Interviewer: The target is a DUF3024 family protein from Comamonadaceae: MAFSEFEVRRIIKVVAGFVEKRRPPAYVRDQLDLMFSIEGQSVLLRQKRRLMDGEVIERPFAKATWVKTQQVWKLYWQRADLKWHSYEPAAAVSTIEAFCDVVDKDLYRCFWG

The starting nanobody, numbered sequentially, is: QVQLVESGGGLVQPGGSLRLSCAASGITGIILFMGWYRQAPGKQRELVARSPRSGSTEYADSVKGRFTISRDNDKSTVYLQMNSLKPEDTAVYYCNIVEAGRGGIRYRESWGQGTQVTVSS

In silico complex, binder last:
């Protein structure tokens, strides 16, 4: 079930603010950058990296999925196997702001490395 | 913790040369940039040269053609070859590294303690 237009605008405001705060300085962004996307019931945080050969890749690293029946965001992280795993330290949070805070603090070094 | 150790500074006459070295230890991520900055008394720290992991090296206009940055990725060491030195190059020169975390998007800037370069007759 997709978000309403109003819900999407609120999510964008919160997540875009977080992304802008955490983005590296402009001169670094050609080598490393942070972005997000909204896909269905999920908000994904994505990294951009330039590889040694000059190729640019974009990879999701954190995901929050809204579960309407439970009124929570379920949190996931992507491991080296490129699969989504539940983020056990905080498997669910109640707000999109809390998702951003969990990622920002990264107590177990799952998101930022 | 990342530690950066500069060496190679000193007193030289105008027209002389110096080679600065910076050895990095404690790197746990991927080095995105290695570079040199300088700060003269009463002035703001300014970029001298910056070498990206991939792409083109950036030089300050005031040093182009005279200074050359190079890297030894195997040793996590960056060099600055300074030729045709002028009195206006007198400054403390700082090594700088920007690294990214493994598989993540965290970045970190690290700075050395600096090495004095004095160009005087």
């Amino acid at each position: 079930m997709a978000f309403s237009e109003f819900e999407v605008r609120r999510i964008i405001k919160v997540v875009a603010g977080f992304v802008e705060k955490r983005r590296p300085p402009a001169y670094v962004r050609d080598q490393l950058d942070l972005m997000f996307s909204i896909e269905g019931q999920s908000v994904l945080l994505r990294q951009k990296r330039r590889l040694m050969d000059g190729e640019v890749i974009e990879r999701p690293f954190a995901k929050a999925t809204w579960v309407k029946t439970q009124q929570v965001w379920k949190l996931y992280w992507q491991r080296a196997d490129l699969k989504w795993h539940s983020y056990e330290p905080a498997a669910a949070v109640s707000t999109i702001e809390a998702f951003c805070d969990v990622v920002d603090k990264d107590l177990y070094r799952c998101f930022w490395g | 913790q990342v530690q950066l150790v500069e060496s190679g500074g000193g007193l030289v006459q105008p027209g002389g040369s110096l080679r600065l070295s910076c050895a990095a230890s404690g790197i746990t991520g991927i080095i995105l940039f290695m570079g040199w900055y300088r700060q003269a008394p009463g002035k703001q720290r300014e970029l001298v040269a910056r070498s990206p992991r991939s792409g083109s090296t950036e030089y300050a206009d005031s040093v182009k053609g005279r200074f050359t940055i190079s890297r030894d990725n195997d040793k996590s060491t960056v060099y600055l070859q300074m030729n045709s030195l002028k009195p206006e190059d007198t400054a403390v020169y700082y090594c700088n590294i920007v690294e990214a975390g493994r598989g993540g998007i965290r970045y970190r800037e690290s700075w050395g303690q600096g090495t004095q370069v004095t160009v005087s007759s």

Designer: Every structure and binding outcome here is predicted rather than measured.

Interviewer: The first round is F33E+R53Y. In CDR1, F33 rests against target Y27, V28 and Q31. In CDR2, R53 hydrogen-bonds to the backbone of target R50 and touches M52.

Designer: Predicted affinity is far lower, and no reliable binding arrangement emerges. Burying a carboxylate where a ring sat could be costly, but either edit may be responsible.

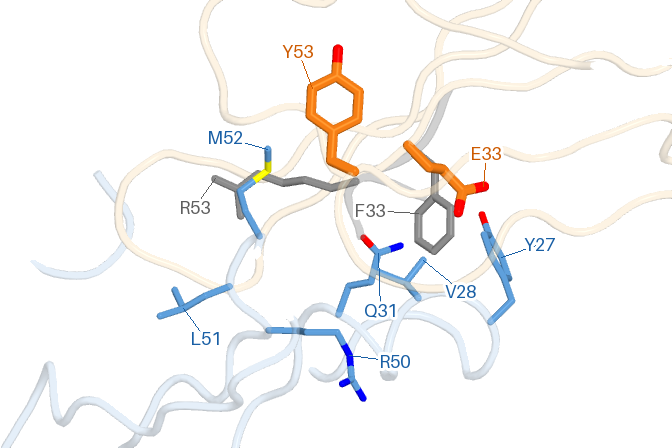
F33E+R53Y near target Y27, V28, Q31, R50 and M52, with old side chains gray, new ones orange and target residues blue. Throughout, dashed lines are the polar contacts of just the one model drawn; the description keeps to bonds found in a majority of the models.

Interviewer: What about G103S in CDR3? The glycine's backbone bonds to target Q47.

Designer: The prediction is essentially unchanged. Serine loses that bond and only grazes target R49 and W112, so the bond seems dispensable here.

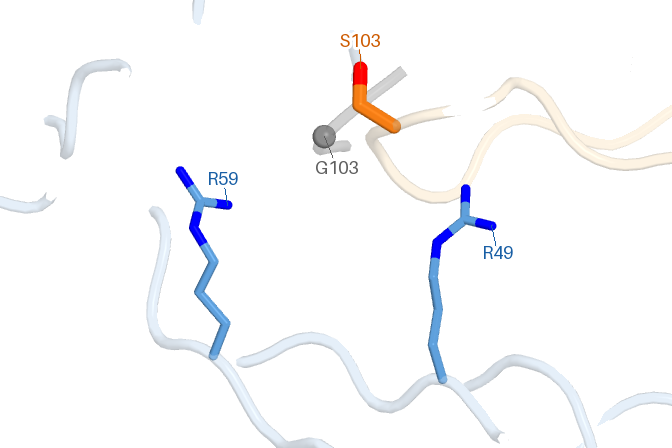
G103S with target R49 and R59.

Interviewer: F33K+I105M replaces the ring on the target's Y27 helix and a CDR3 isoleucine touching target L34 and F61.

Designer: It comes out level in silico. Lysine keeps contact with target Y27 and Q31, bonds to the Y27 backbone and forms a salt bridge with D30. Methionine lies along target L32, D33, L34, Q47 and W112, pairing backbones with W112. A gain from one edit could mask a loss from the other.

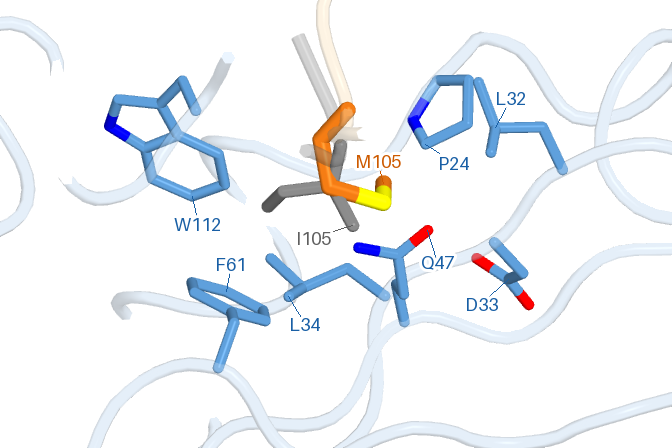
I105M among target L32, D33, L34, Q47, F61 and W112.

Interviewer: F33R+G104S changes that ring again, plus a CDR3 glycine whose backbone bonds to target R49.

Designer: This is predicted to bind much more weakly, with no dependable placement on the target. Serine might restrict the loop or arginine might fit poorly; the pair doesn't separate them.

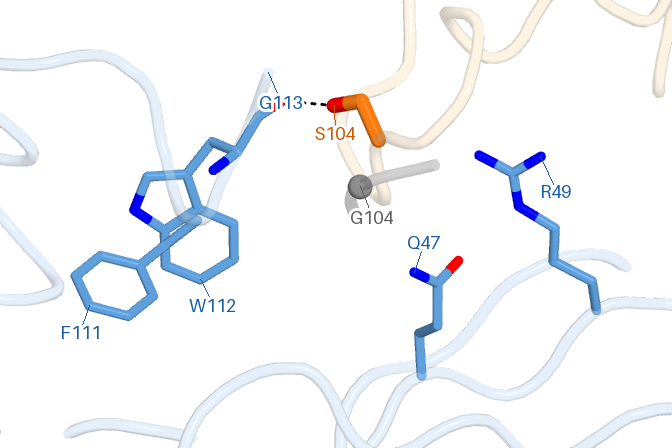
G104S near target Q47, R49 and W112.

Interviewer: And L32M+R50H? Binder L32, in CDR1, touches target Q31 and L32, while binder R50, in CDR2, leans on target Y27.

Designer: It falls far behind in the prediction. The model finds no convincing complex, leaving no contacts to show which edit matters.

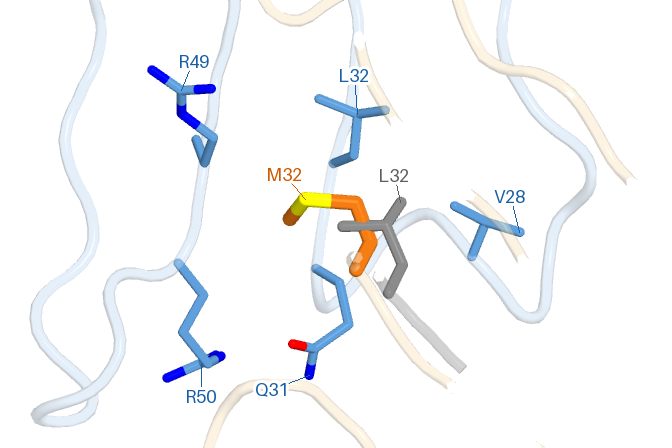
L32M near target V28, Q31 and L32.

Interviewer: What does L32W do alone, replacing that leucine against target Q31 and L32?

Designer: Expected affinity holds steady. Tryptophan keeps both neighbors and reaches target R49, but binder G104 loses its bond to that arginine. The extra bulk apparently fits, with gains and losses cancelling.

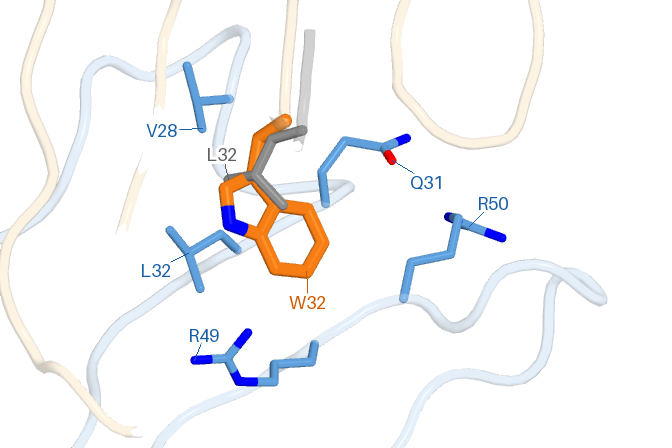
L32W with target Q31, L32 and R49.

Interviewer: Next is I105P, at the isoleucine contacting target L34 and F61.

Designer: It outperforms the parent by a wide margin in silico and becomes the new parent. Proline retains those contacts and adds target Q47 and W112, while binder V98 and Y107 settle against target V28. Its ring probably fills this largely nonpolar site while steadying a flexible, glycine-rich loop.

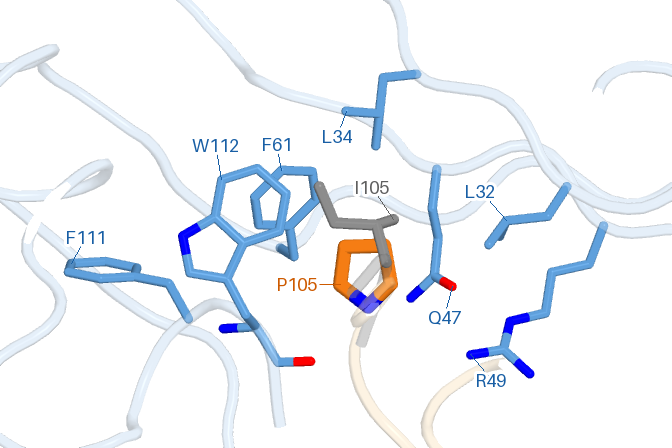
I105P among target L34, Q47, F61 and W112.

Interviewer: G101A alters another CDR3 glycine whose backbone bonds to target R49.

Designer: Predicted affinity is higher, so the edit joins I105P in the parent. Alanine preserves the bond and touches target G113, although the V98 and Y107 contacts with target V28 disappear. A methyl group may fill a small gap and further limit loop motion.

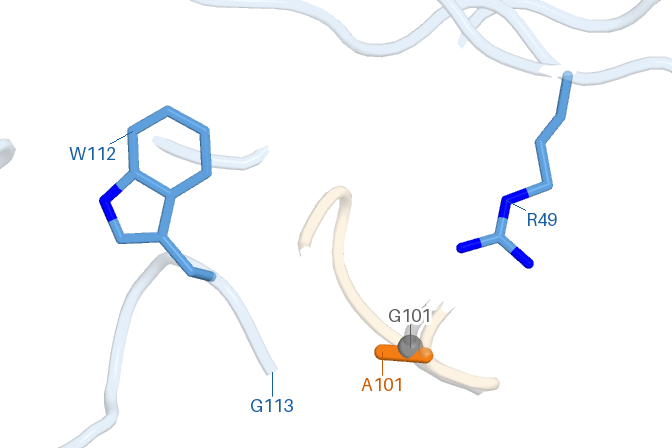
G101A with target R49, W112 and G113.

Interviewer: F33M+G104S revisits the ring against target Y27, V28 and Q31, and the glycine bonded to target R49.

Designer: The pair underperforms in silico. Methionine holds only target Y27. Serine keeps the R49 bond and bonds to the backbone of target W112, but binder R106 loses its own backbone pairing there, and binder A101 leaves target G113. Thinner helix packing or a displaced loop could each explain it.

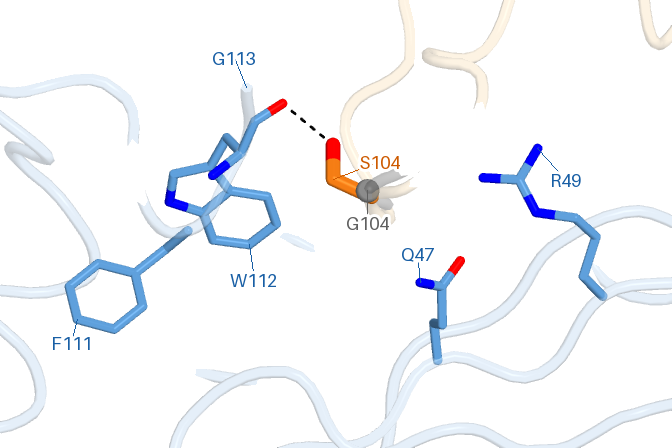
G104S beside target R49, W112 and G113.

Interviewer: How about Y107W, where the CDR3 tyrosine lies on target P24 and P25?

Designer: It is predicted to bind about as tightly as the parent, which stays. Tryptophan covers both prolines, touches target R23 and L32, and bonds to the R22 backbone. Either aromatic ring seems adequate for this surface.

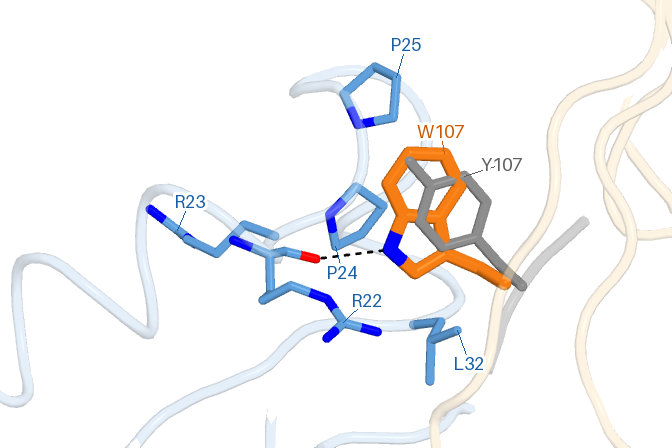
Y107W with target R22, R23, P24, P25 and L32.

Interviewer: A100D changes a CDR3 alanine that only brushes target L32 and R49.

Designer: That is expected to reduce affinity sharply. Aspartate touches target L32 and forms a salt bridge with R49, but binder A101 loses target R49 and G113, and binder G103 loses target Q47. The charge pair likely comes at the expense of the loop's backbone bonding.

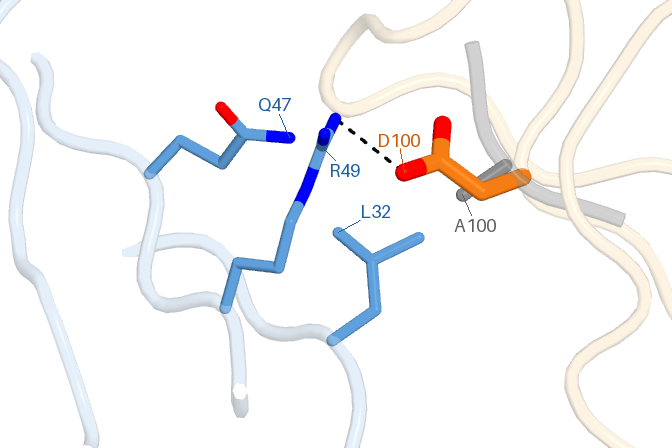
A100D with target L32, Q47 and R49.

Interviewer: What happens with L32S, at the binder leucine touching target Q31 and L32?

Designer: Predicted affinity is much lower. Serine makes no lasting contact with the target. Since tryptophan was tolerated earlier, this position probably needs nonpolar bulk.

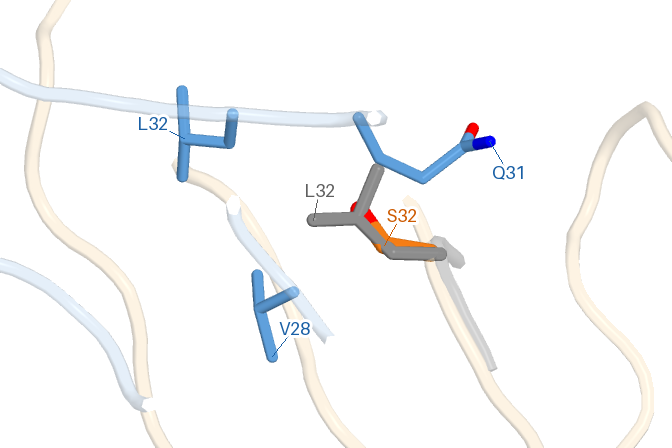
L32S near target V28, Q31 and L32.

Interviewer: And R53L? In this parent, the arginine rests on target M52.

Designer: The prediction hardly moves. Leucine also sits on M52, and binder S54 gains contact with target R50 and M52. The positive charge appears unnecessary.

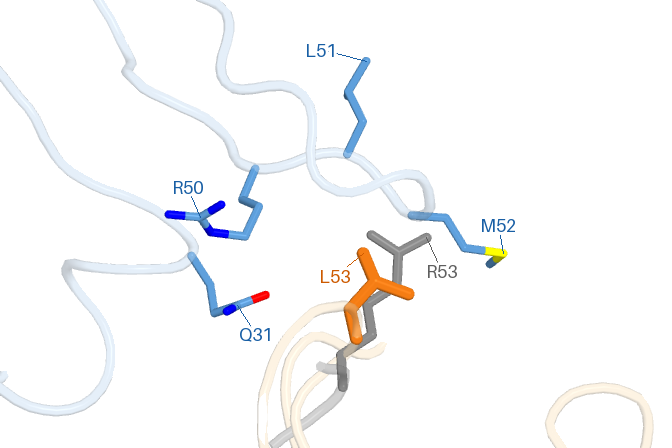
R53L with target R50, L51 and M52.

Interviewer: A100F+P105L changes the alanine near target L32 and R49, and the proline against target L34, Q47, F61 and W112.

Designer: It comes out well behind in the prediction. Phenylalanine reaches target L32 and R49, while leucine loses L34 but pairs backbones with W112. Binder A101 lets go of target R49 and G113. Crowding at 100, lost rigidity at 105, or both may unsettle the loop.

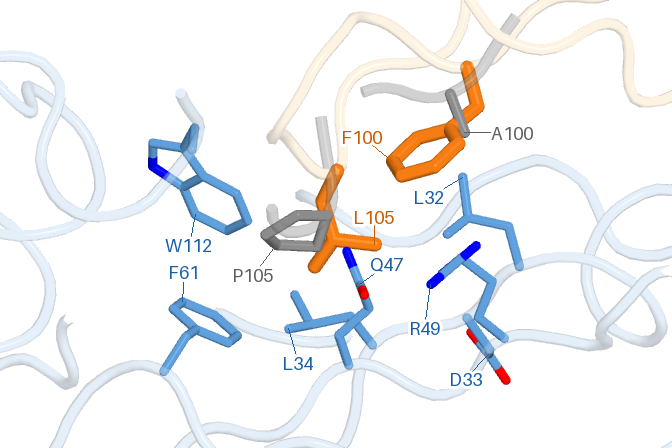
A100F+P105L with target L32, L34, Q47, R49, F61 and W112.

Interviewer: V98I edits a CDR3 valine at the fringe of target Y27 and V28.

Designer: There is no appreciable change in expected affinity. Isoleucine packs against both, but binder E109 loses its hydrogen bond to target Y27, perhaps offsetting the gain.

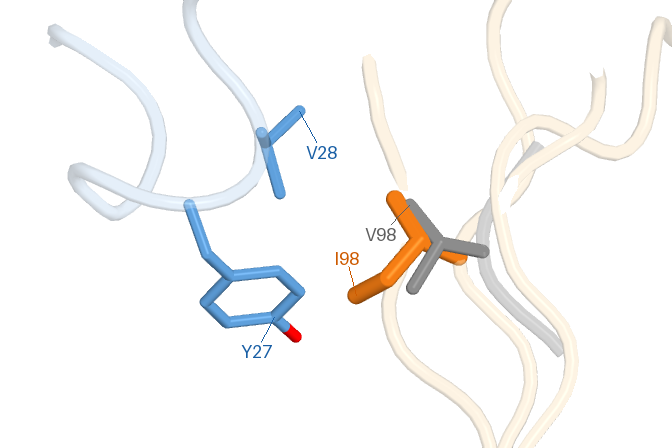
V98I with target Y27 and V28.

Interviewer: Then S54T+R102W. The CDR2 serine's backbone bonds to target Q31, and the CDR3 arginine skims target R49 and R59.

Designer: It ties with the parent in silico and isn't kept. Threonine retains the backbone bond, bonds to Q31 through its side chain and touches target M52. Tryptophan's backbone bonds to target R49. The contacts don't explain why these additions bring no benefit.

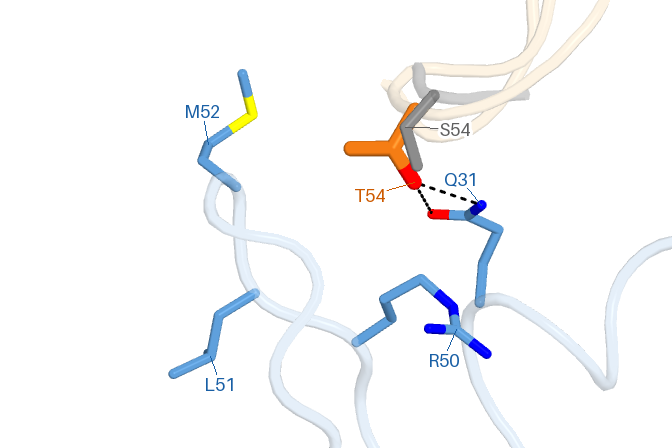
S54T with target Q31, R50 and M52.

Interviewer: What about A101F, where alanine bonds to target R49 and touches G113?

Designer: This is predicted to bind more weakly. Phenylalanine loses both, its backbone bonding to target Q47 instead. Binder G104 and R106 also lose their backbone bonds to target R49 and W112, respectively. A space that suits a methyl is probably too tight for a ring.

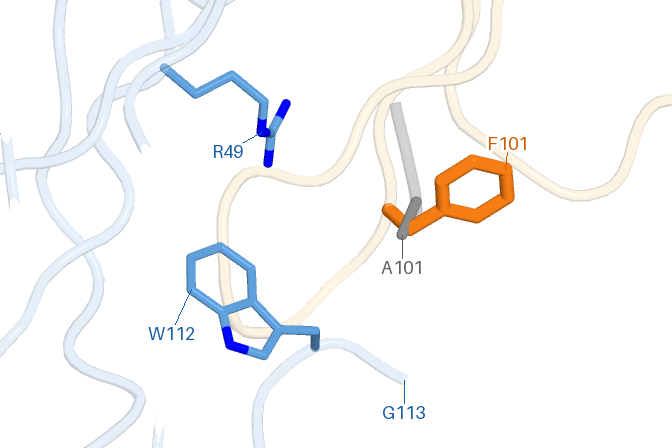
A101F near target R49, W112 and G113.

Interviewer: A100V+G103R changes the alanine bordering target L32 and R49, and the glycine bonded to target Q47.

Designer: The pair is expected to enhance affinity and is carried forward. Valine packs against target L32 and R49. Arginine's backbone bonds to target Q47 and R59, while its side chain touches R79 and bonds to the backbones of Q78, R109 and C110. Modest nonpolar bulk and a long hydrogen-bond donor both look well suited, though neither can take sole credit.

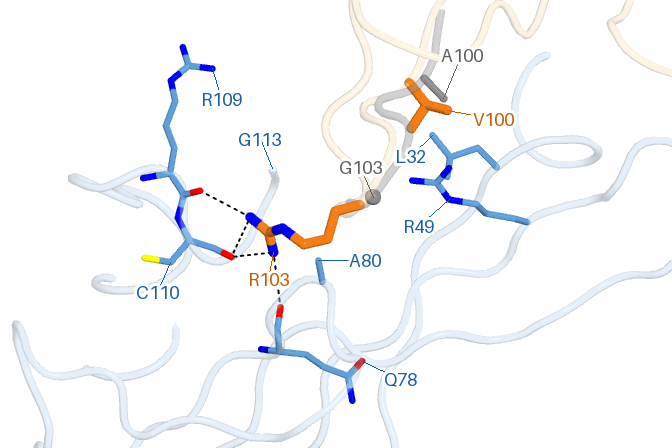
A100V+G103R with target L32, R49, Q78, R109 and C110.

Interviewer: Now R53I+G55R in CDR2. R53 bonds to the backbone of target R50 and touches M52, while G55 has no consistent partner.

Designer: Predicted affinity is lower, so the parent stands. Isoleucine keeps only target M52. The new arginine forms a salt bridge with target D30, but binder S54 loses its backbone bond to target Q31. With leucine tolerated at 53, replacing the glycine may be what shifts the loop, though isoleucine's branching could also matter.

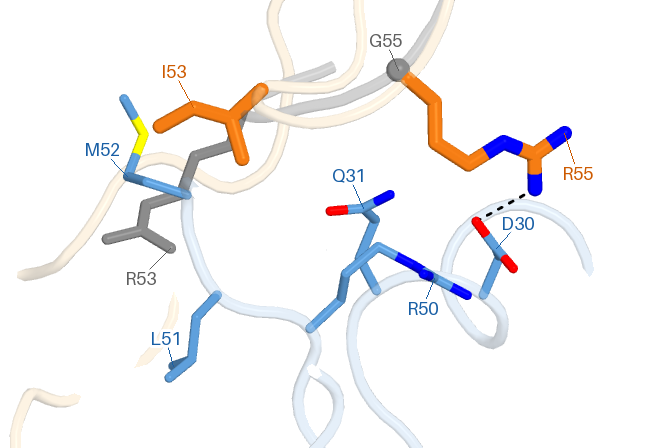
R53I+G55R with target D30, Q31, R50 and M52.

Interviewer: Which design is best overall?

Designer: The one carrying A100V+G101A+G103R+I105P, all in CDR3. It has a confidently modelled interface and is predicted to bind far more tightly than the start.

Its sequence is: QVQLVESGGGLVQPGGSLRLSCAASGITGIILFMGWYRQAPGKQRELVARSPRSGSTEYADSVKGRFTISRDNDKSTVYLQMNSLKPEDTAVYYCNIVEVARRGPRYRESWGQGTQVTVSS

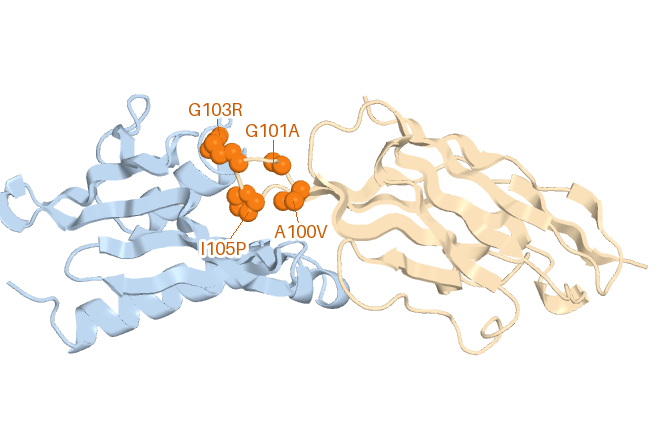
The final complex, with the target pale blue, the binder pale orange and side chains that differ from the start as orange spheres.

Interviewer: What does this target want from a binder?

Designer: The predictions favor a well-braced CDR3 whose backbone bonds to target Q47, R49, R59 and W112. On the binder, that means proline at 105 against target L34, F61 and W112, alanine at 101, and valine at 100 together with arginine at 103 reaching target backbone carbonyls. An aromatic at 107 covers target P24 and P25.

Around target Y27, V28 and Q31, they favor nonpolar bulk at binder 32, with F33, R50 and the S54 backbone bond retained. Binder 53 and 98 tolerate some nonpolar alternatives.

They disfavor serine at binder 32, aspartate at 100 and a large ring at 101. Phenylalanine at 100 and replacements for G55 or G104 are suspect, though seen only in pairs. Above all, added contacts, even salt bridges, tend not to raise predicted affinity when they cost the loops their backbone bonds.